The binder covers a face of its target where β-strands lie beside a helix and several loops, a surface that mixes aromatic, aliphatic and polar side chains. The target is a cupin domain-containing protein from Bradyrhizobium, possibly a single domain of it, and the binder is a helical minibinder of 85 residues. All structures and effects on binding here are computer predictions, with nothing measured.

Target sequence: MFADIEGEDRTRAYRVVRSIDAVASKGADANYAWRKLASGIGEQRLETFLLELSAKPRKPTLVAHPGEEMCFVLDGSVEFQVGDETIALERGDSIHLRSDVPHMAWARGSGSARLLMVTSIENQSAIAVEWWSNIAGRKSERESTAKGRAK

Starting binder: SEEEVEELKRRFKEAAEKAQENRGTAAFNNYVDELIEAFKALRELLDDDDEVIKPSRSFLFMVQIHQSDYLTEENKEKLRKVLSE

Predicted starting complex, target first:
């Protein structure tokens, strides 16, 4: 597995994953599950998932990370929170967002929803560590010191 | 204390760097474990809305979702637990 992702044939032109062989993973709170769609081509720049969403959790936990993503609603109705805004999406709607804006999605009402999610791969690089450092860690003193401590 | 928080931030950052440098090796999961432990310790000292906690939780979500192929089953379970709290 690791060799396939890291050191496998970098010229691989395509990869097929049959739905019968797919394995789903579960997230925290059982609010969502995901299945990674076909990947593992050379020079890969996209990562794609099928998401299954349930109702809004009592304590939504917004996430932010580098890159961008697009979601397309396959089934059900979705509320997508981006920053302070909540956007309703129906089957066939799509949203494209910068991933570094805090975001989260859930199914509306008591049903479930399914989304196709396409993400850029910056999430898996040294860029993600740098992003964390700029916000939480010891990043540029100019930015942290001037704004946070002037009071 | 602020000294404890700053030390834990350093530990988190170092574990994050090492984990990314070691994807696909046996060491990866040791560094992911260190990430999880540092995050848990930070949560004992800081509120959930803290500007250190929020991006650290997001980083763990990135590891969980995007790097799951490198994770042991043990670390998948640890991540699921810590992120559900």
């Amino acid at each position: 597995m690791f060799a396939d992702i890291e050191g496998e044939d970098r010229t691989r032109a395509y990869r097929v994953v049959r739905s019968i062989d797919a394995v789903a993973s579960k997230g925290a709170d059982a609010n969502y599950a995901w299945r990674k769609l076909a990947s593992g081509i050379g020079e890969q720049r996209l990562e794609t998932f099928l998401l299954e969403l349930s109702a809004k959790p009592r304590k939504p936990t917004l996430v932010a990370h580098p890159g961008e993503e697009m979601c397309f609603v396959l089934d059900g109705s979705v509320e997508f929170q981006v920053g302070d805004e909540t956007i309703a999406l129906e089957r066939g709607d799509s949203i494209h967002l910068r991933s570094d804006v805090p975001h989260m999605a859930w199914a509306r009402g008591s049903g479930s929803a399914r989304l196709l999610m396409v993400t850029s791969i910056e999430n898996q690089s040294a860029i993600a560590v740098e992003w964390w450092s700029n916000i939480a860690g010891r990043k540029s003193e100019r930015e942290s010191t001037a704004k946070g401590r002037a009071k | 204390s602020e000294e404890e928080v700053e030390e834990l931030k350093r530990r988190f950052k170092e574990a994050a760097e090492k984990a990314q440098e070691n994807r696909g090796t046996a060491a990866f999961n040791n560094y992911v474990d260190e990430l999880i432990e540092a995050f848990k310790a930070l949560r004992e000292l800081l509120d959930d809305d803290d500007e250190v906690i929020k991006p650290s939780r997001s980083f763990l979500f990135m590891v969980q979702i995007h790097q799951s192929d490198y994770l042991t089953e043990e670390n998948k379970e640890k991540l699921r637990k810590v992120l559900s709290e």

Each design is made from the best design so far and compared with it. Substituted residues belong to the binder, and the residues they contact belong to the target.

What do E51P and Q64F do in the binder's third helix, where Glu51 grazes Ile135 and Ala136, and Gln64 hydrogen-bonds to Tyr32 and packs against Trp34?

Result: The design scores below the start. Pro51 meets Arg142, and Phe64 rests on Gly27, giving up both earlier partners. That loss could be responsible, as could helix strain from the proline.

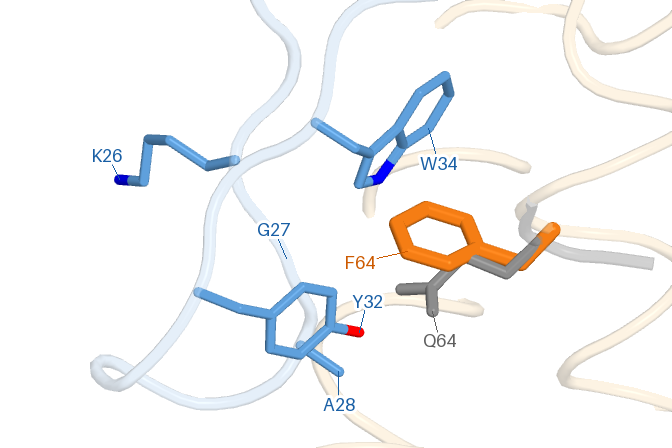
Q64F near the target's Gly27, Tyr32 and Trp34, with the old side chain gray, the new one orange and target residues blue. Only one of the repeated predictions is pictured each time, with dashes for its possible hydrogen bonds; the discussion ignores those that don't recur across predictions.

Ile65, in the same helix, packs against Trp34 and Phe49. How does I65S fare?

Result: It falls below the start. Ser65 only brushes these rings, and the binder's neighboring His66 loses its hydrogen bond to Glu47. Serine is probably too small and polar to cover this aromatic patch.

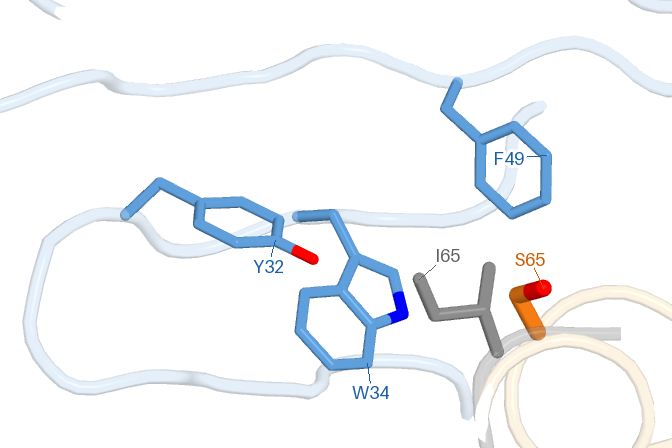
I65S with the target's Tyr32, Trp34 and Phe49.

Pro55 lies against Trp131, Ile135 and Ala136, and Arg57 against Thr61. What follows from P55E with R57K?

Result: The pair scores far below the start. Lys57 adds a hydrogen bond to Thr61, while Glu55 keeps Trp131 and Ile135 but leaves Ala136. Pressing a charge against nonpolar groups may be costly, though neither substitution is tested alone.

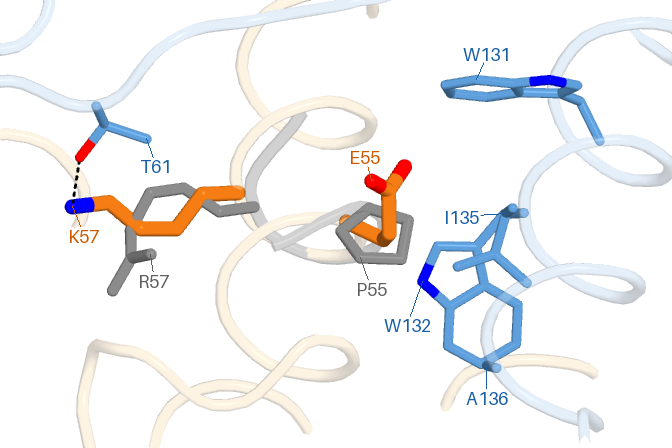
P55E and R57K with the target's Thr61, Trp131, Ile135 and Ala136.

Lys9, in the first helix, hydrogen-bonds to the Ala136 backbone, Phe59 packs on Ala128, Val129 and Trp132, and Asp69 forms a salt bridge with Lys36. What if K9R, F59M and D69A come together?

Result: This design ends up below the start. Arg9 adds a hydrogen bond to the Gly137 backbone, but Met59 misses Ala128 and Ala69 cannot make the salt bridge. The losses plausibly outweigh the gain.

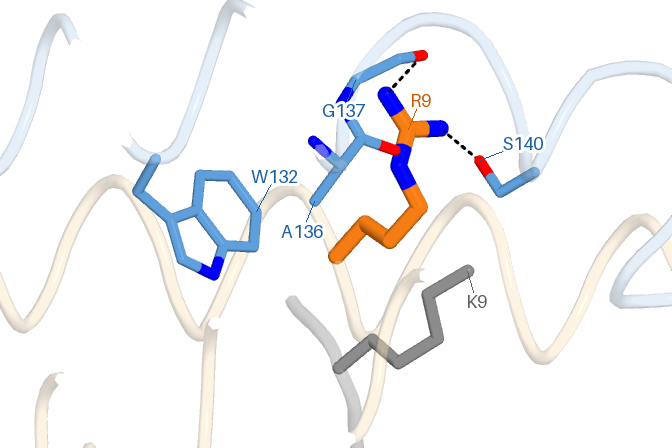
K9R beside the target's Trp132, Ala136 and Gly137.

Gly24, in a loop, barely reaches Phe2, and Val52 barely reaches Ala136. Ser58 packs on Val63 and hydrogen-bonds to the Ala64 backbone. What comes of G24I, V52F and S58L?

Result: The score drops far below the start, and no reliable placement of the binder emerges. All three add bulk, and leucine lacks serine's hydroxyl, but without trustworthy contacts the cause stays open.

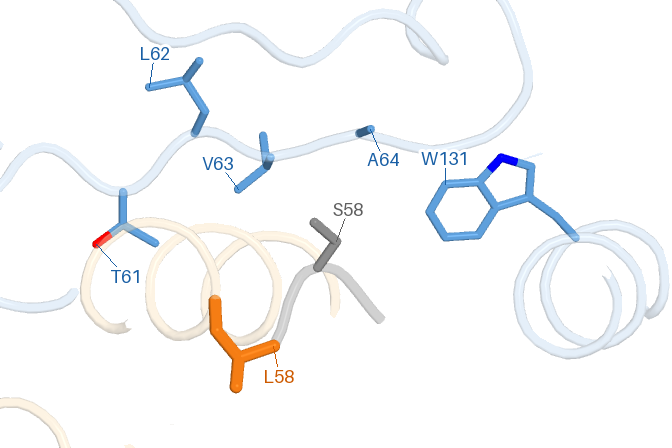
S58L, laid onto the earlier design's pose, near the target's Val63 and Ala64.

Phe12, in the first helix, packs against Trp132, while Gly24 skims Phe2. How does the binder respond to F12D and G24A?

Result: It scores far below the start, again with an uncertain pose. Aspartate is probably a poor partner for the tryptophan ring. However, both designs without a reliable pose replace Gly24, so the loop may need glycine's flexibility.

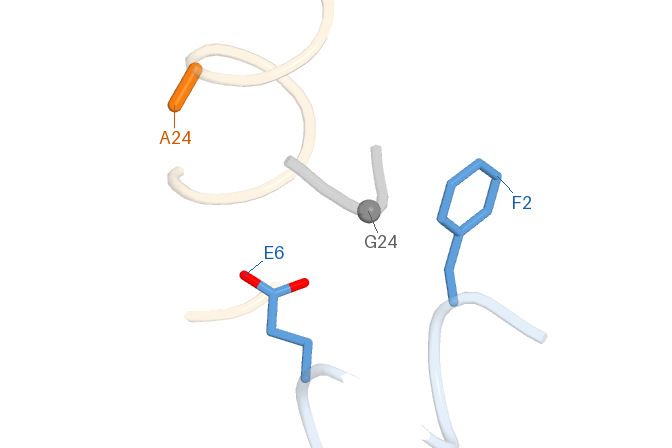
G24A, laid onto the earlier design's pose, with the target's Phe2 and Glu6.

Phe61 touches Val63, Ile65 sits on Trp34 and Phe49, and Gln67 grazes Gln124. What is the effect of F61W, I65M and Q67N?

Result: The design scores above the start, and all three substitutions are carried forward. Trp61 spans Tyr32, Val63 and Met104. Met65 keeps both rings, reaches Met117 and hydrogen-bonds to Trp34 through its backbone, while Asn67 has no stable partner. Fuller coverage of the hydrophobic strands is a likely reason, though no single substitution can take the credit.

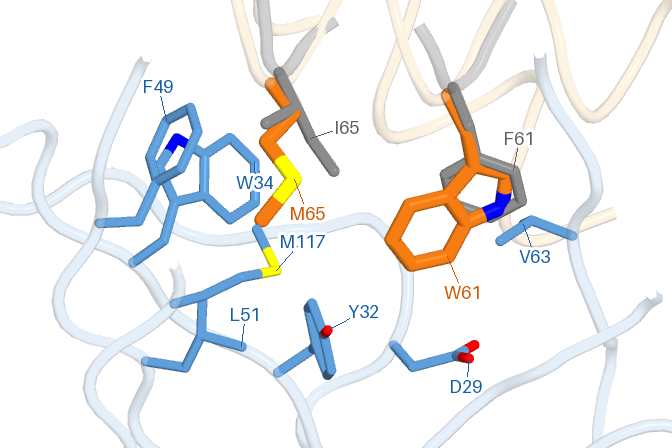
I65M and F61W among the target's Tyr32, Trp34, Phe49, Val63 and Met117.

Gln20, in the first helix, rests on Ser125. Where does Q20M leave the design?

Result: Above the best design so far, so Met20 stays. It packs on both Gln124 and Ser125, and the binder's Arg23 no longer sits close to the like charge of Lys36. Broader packing and less repulsion may both help.

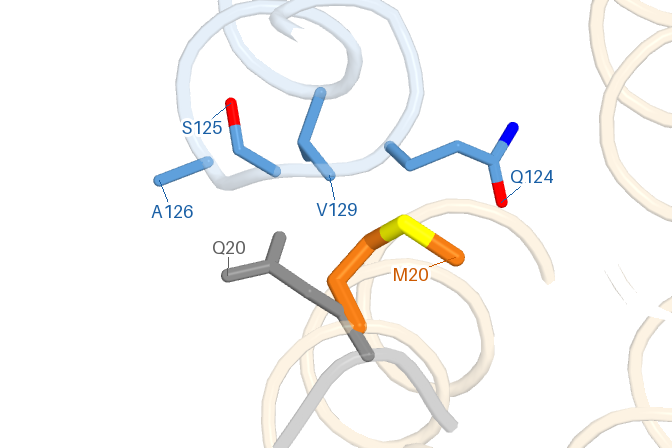
Q20M beside the target's Gln124 and Ser125.

Ser68, in the third helix, hydrogen-bonds to Ser25. What does S68H change?

Result: The score is about level with the best design so far, and Ser68 remains. His68 packs on Gly27, while the binder's Asp69 trades its Lys36 salt bridge for a hydrogen bond to Ser25. Gains and losses appear to cancel.

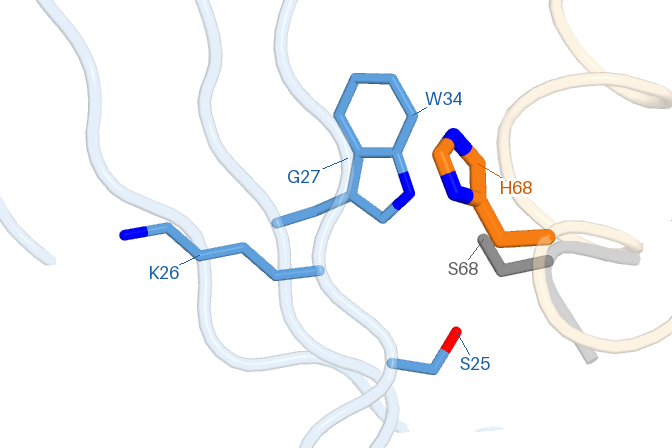
S68H with the target's Ser25, Gly27 and Trp34.

Pro55 now touches Trp132 and Ile135, and Gln64 packs on Trp34. How do P55A and Q64F do together?

Result: They score above the best design so far, and both are kept. Ala55 retains Ile135, Phe64 lies on Trp34, and the binder's Arg57 and Trp61 gain contact with Thr61. Alanine suits a helix, and phenylalanine suits an aromatic neighbor, so either may help. Q64F fared differently alongside E51P in the starting binder, which suggests that context matters.

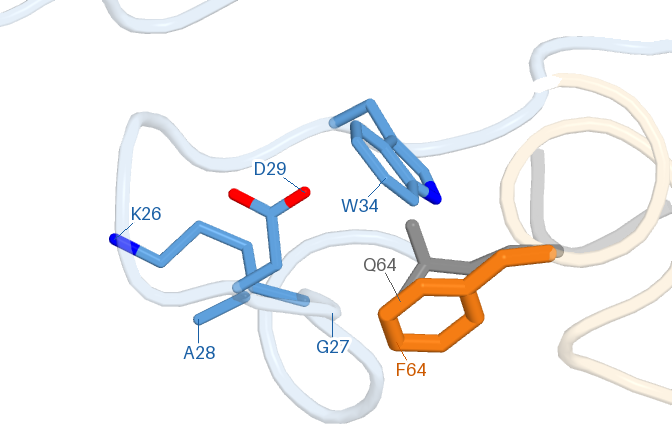
Q64F with the target's Gly27, Ala28 and Trp34.

Phe12 and Lys13 both pack on Trp132, Lys13 also hydrogen-bonds to Ser133, and Asn67 now hydrogen-bonds to Gln124. What happens with F12V, K13M and N67S?

Result: The combination lands far below the best design so far. Val12 and Met13 still touch Trp132, but both hydrogen bonds disappear, as does the one from the binder's Lys9 to Ala136. The first helix's predicted grip seems to loosen, with the blame hard to divide.

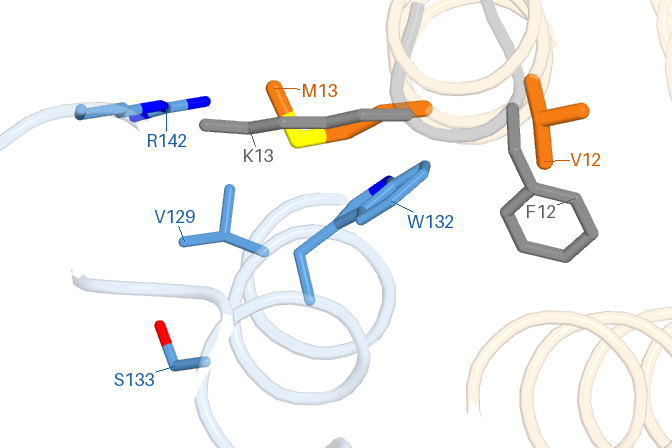
K13M and F12V near the target's Val129, Trp132 and Ser133.

Glu17 packs on Val129, and Met65 nestles among Trp34, Phe49, Leu51 and Met117. What do E17D and M65N bring?

Result: A score far below the best design so far. The binder shifts, Asp17 hardly reaches Val129, and Asn65 swaps the hydrophobic packing for a hydrogen bond to Trp34. Since serine alone also did poorly at 65, the polar asparagine is the likelier cause.

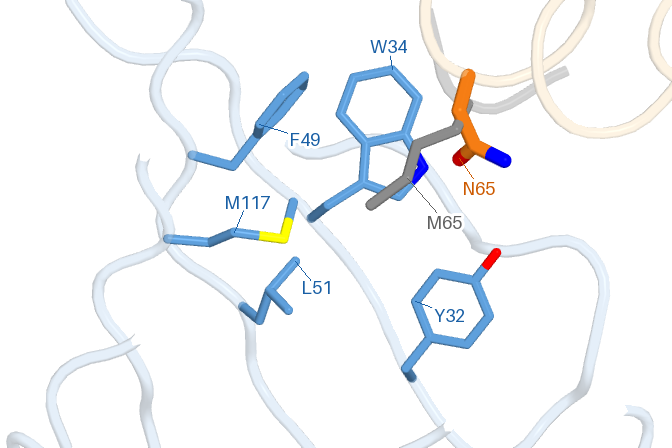
M65N among the target's Trp34, Phe49, Leu51 and Met117.

Met62 packs on the target's His65 and hydrogen-bonds through its backbone to Gln124. How does M62Q compare?

Result: It roughly ties the best design so far and is not adopted. Gln62 keeps those contacts and adds hydrogen bonds to His65 and Asn123. These may only repay the cost of taking an amide out of water.

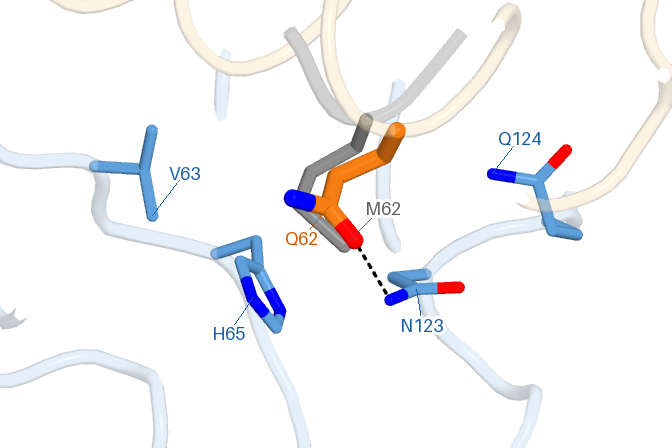
M62Q with the target's His65, Asn123 and Gln124.

Glu17 touches Val129, Glu44 in the second helix has no lasting partner, and the terminal Glu85 grazes Lys59. What about E17Y, E44D and E85L?

Result: The score is essentially unchanged, and none is kept. Tyr17 packs on Ala126, Val129 and Glu130 and hydrogen-bonds to the last, Leu85 forms backbone hydrogen bonds with Ala28 and Asp29, and Asp44 stays unengaged. The binder's Trp61 loses Thr61 and Met104, which may offset these gains.

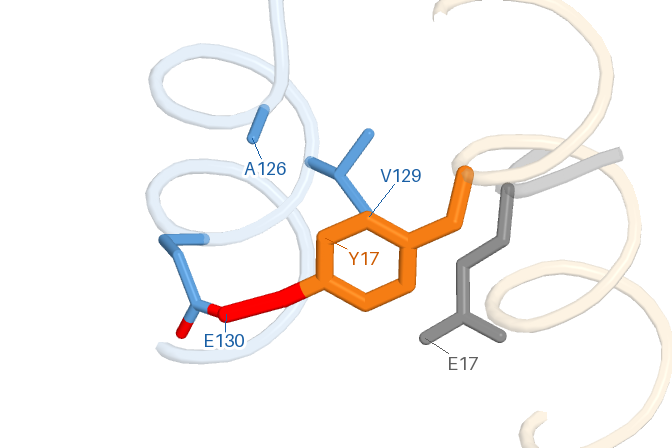
E17Y with the target's Ala126, Val129 and Glu130.

Ser1 makes no regular contact, Lys9 packs on Trp132 and hydrogen-bonds to the Ala136 backbone, and Phe12 packs on Trp132. What do S1I, K9R and F12S yield?

Result: This design scores far below the best design so far. Ile1 finds no partner, Arg9 moves to Gly137, and the binder's Lys13 leaves Trp132 and Ser133 for a salt bridge with Glu130. Ser12 still touches Trp132 but probably covers too little of it. Every replacement of Phe12 accompanies a large drop, though always with other substitutions.

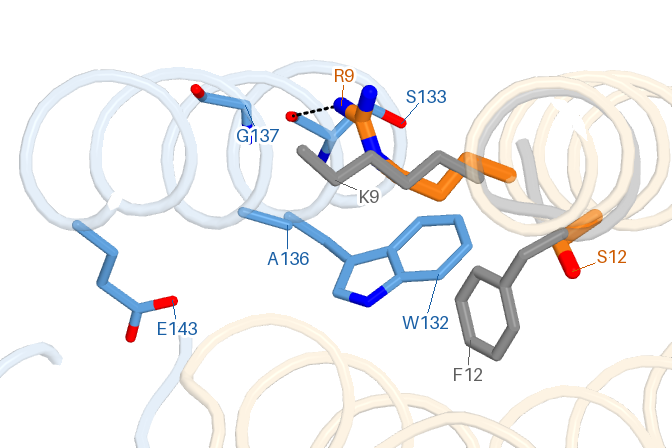
K9R and F12S near the target's Trp132, Ala136 and Gly137.

With Met62 against the target's His65 and its backbone bonded to Gln124, how does M62Y fare?

Result: It comes in far below the best design so far. Tyr62 packs on His65 and Gln124 and hydrogen-bonds to the latter, but the binder's Lys13, Met20 and Trp61 all lose contacts. Since glutamine is tolerated here, the bulky, rigid ring may be disturbing the wider fit.

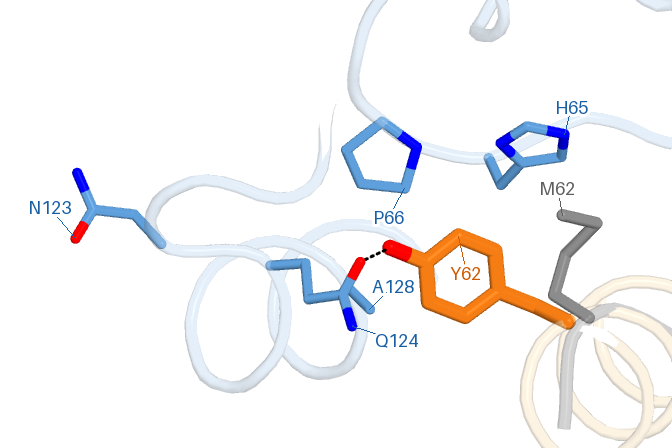
M62Y with the target's His65, Asn123 and Gln124.

The best design overall carries Q20M, P55A, F61W, Q64F, I65M and Q67N. It scores far above the start, and its interface is predicted with confidence.

Final binder: SEEEVEELKRRFKEAAEKAMENRGTAAFNNYVDELIEAFKALRELLDDDDEVIKASRSFLWMVFMHNSDYLTEENKEKLRKVLSE

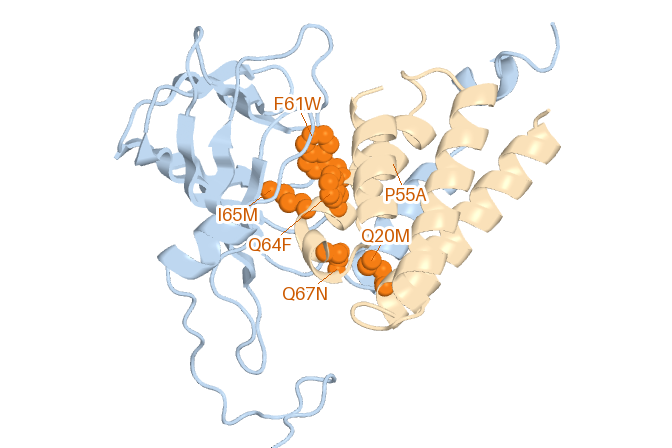
The final complex, with the target pale blue, the binder pale orange and side chains that differ from the start as orange spheres.

The predictions favor a binder whose third helix covers the target's strands with large hydrophobic side chains: Trp61 over Tyr32, Val63 and Met104, Phe64 on Trp34, and Met65 among Trp34, Phe49, Leu51 and Met117. Against the target's helix, they favor aromatic Phe12 on Trp132 and small, uncharged Ala55 on Ile135, with Met20 covering Gln124 and Ser125 nearby. Position 62 suits a slender, flexible side chain such as methionine or glutamine.

The favored design also keeps polar links from the binder's Lys9 to Ala136, Lys13 to Ser133, Ser58 to Ala64, His66 to Glu47 and Asn123, and Asp69 to Lys36. The predictions argue against small polar residues at binder position 65 and tyrosine at 62. With less certainty, because those substitutions came in groups, they also discourage shrinking Phe12, placing an acid at 55, enlarging Ser58 or replacing Gly24.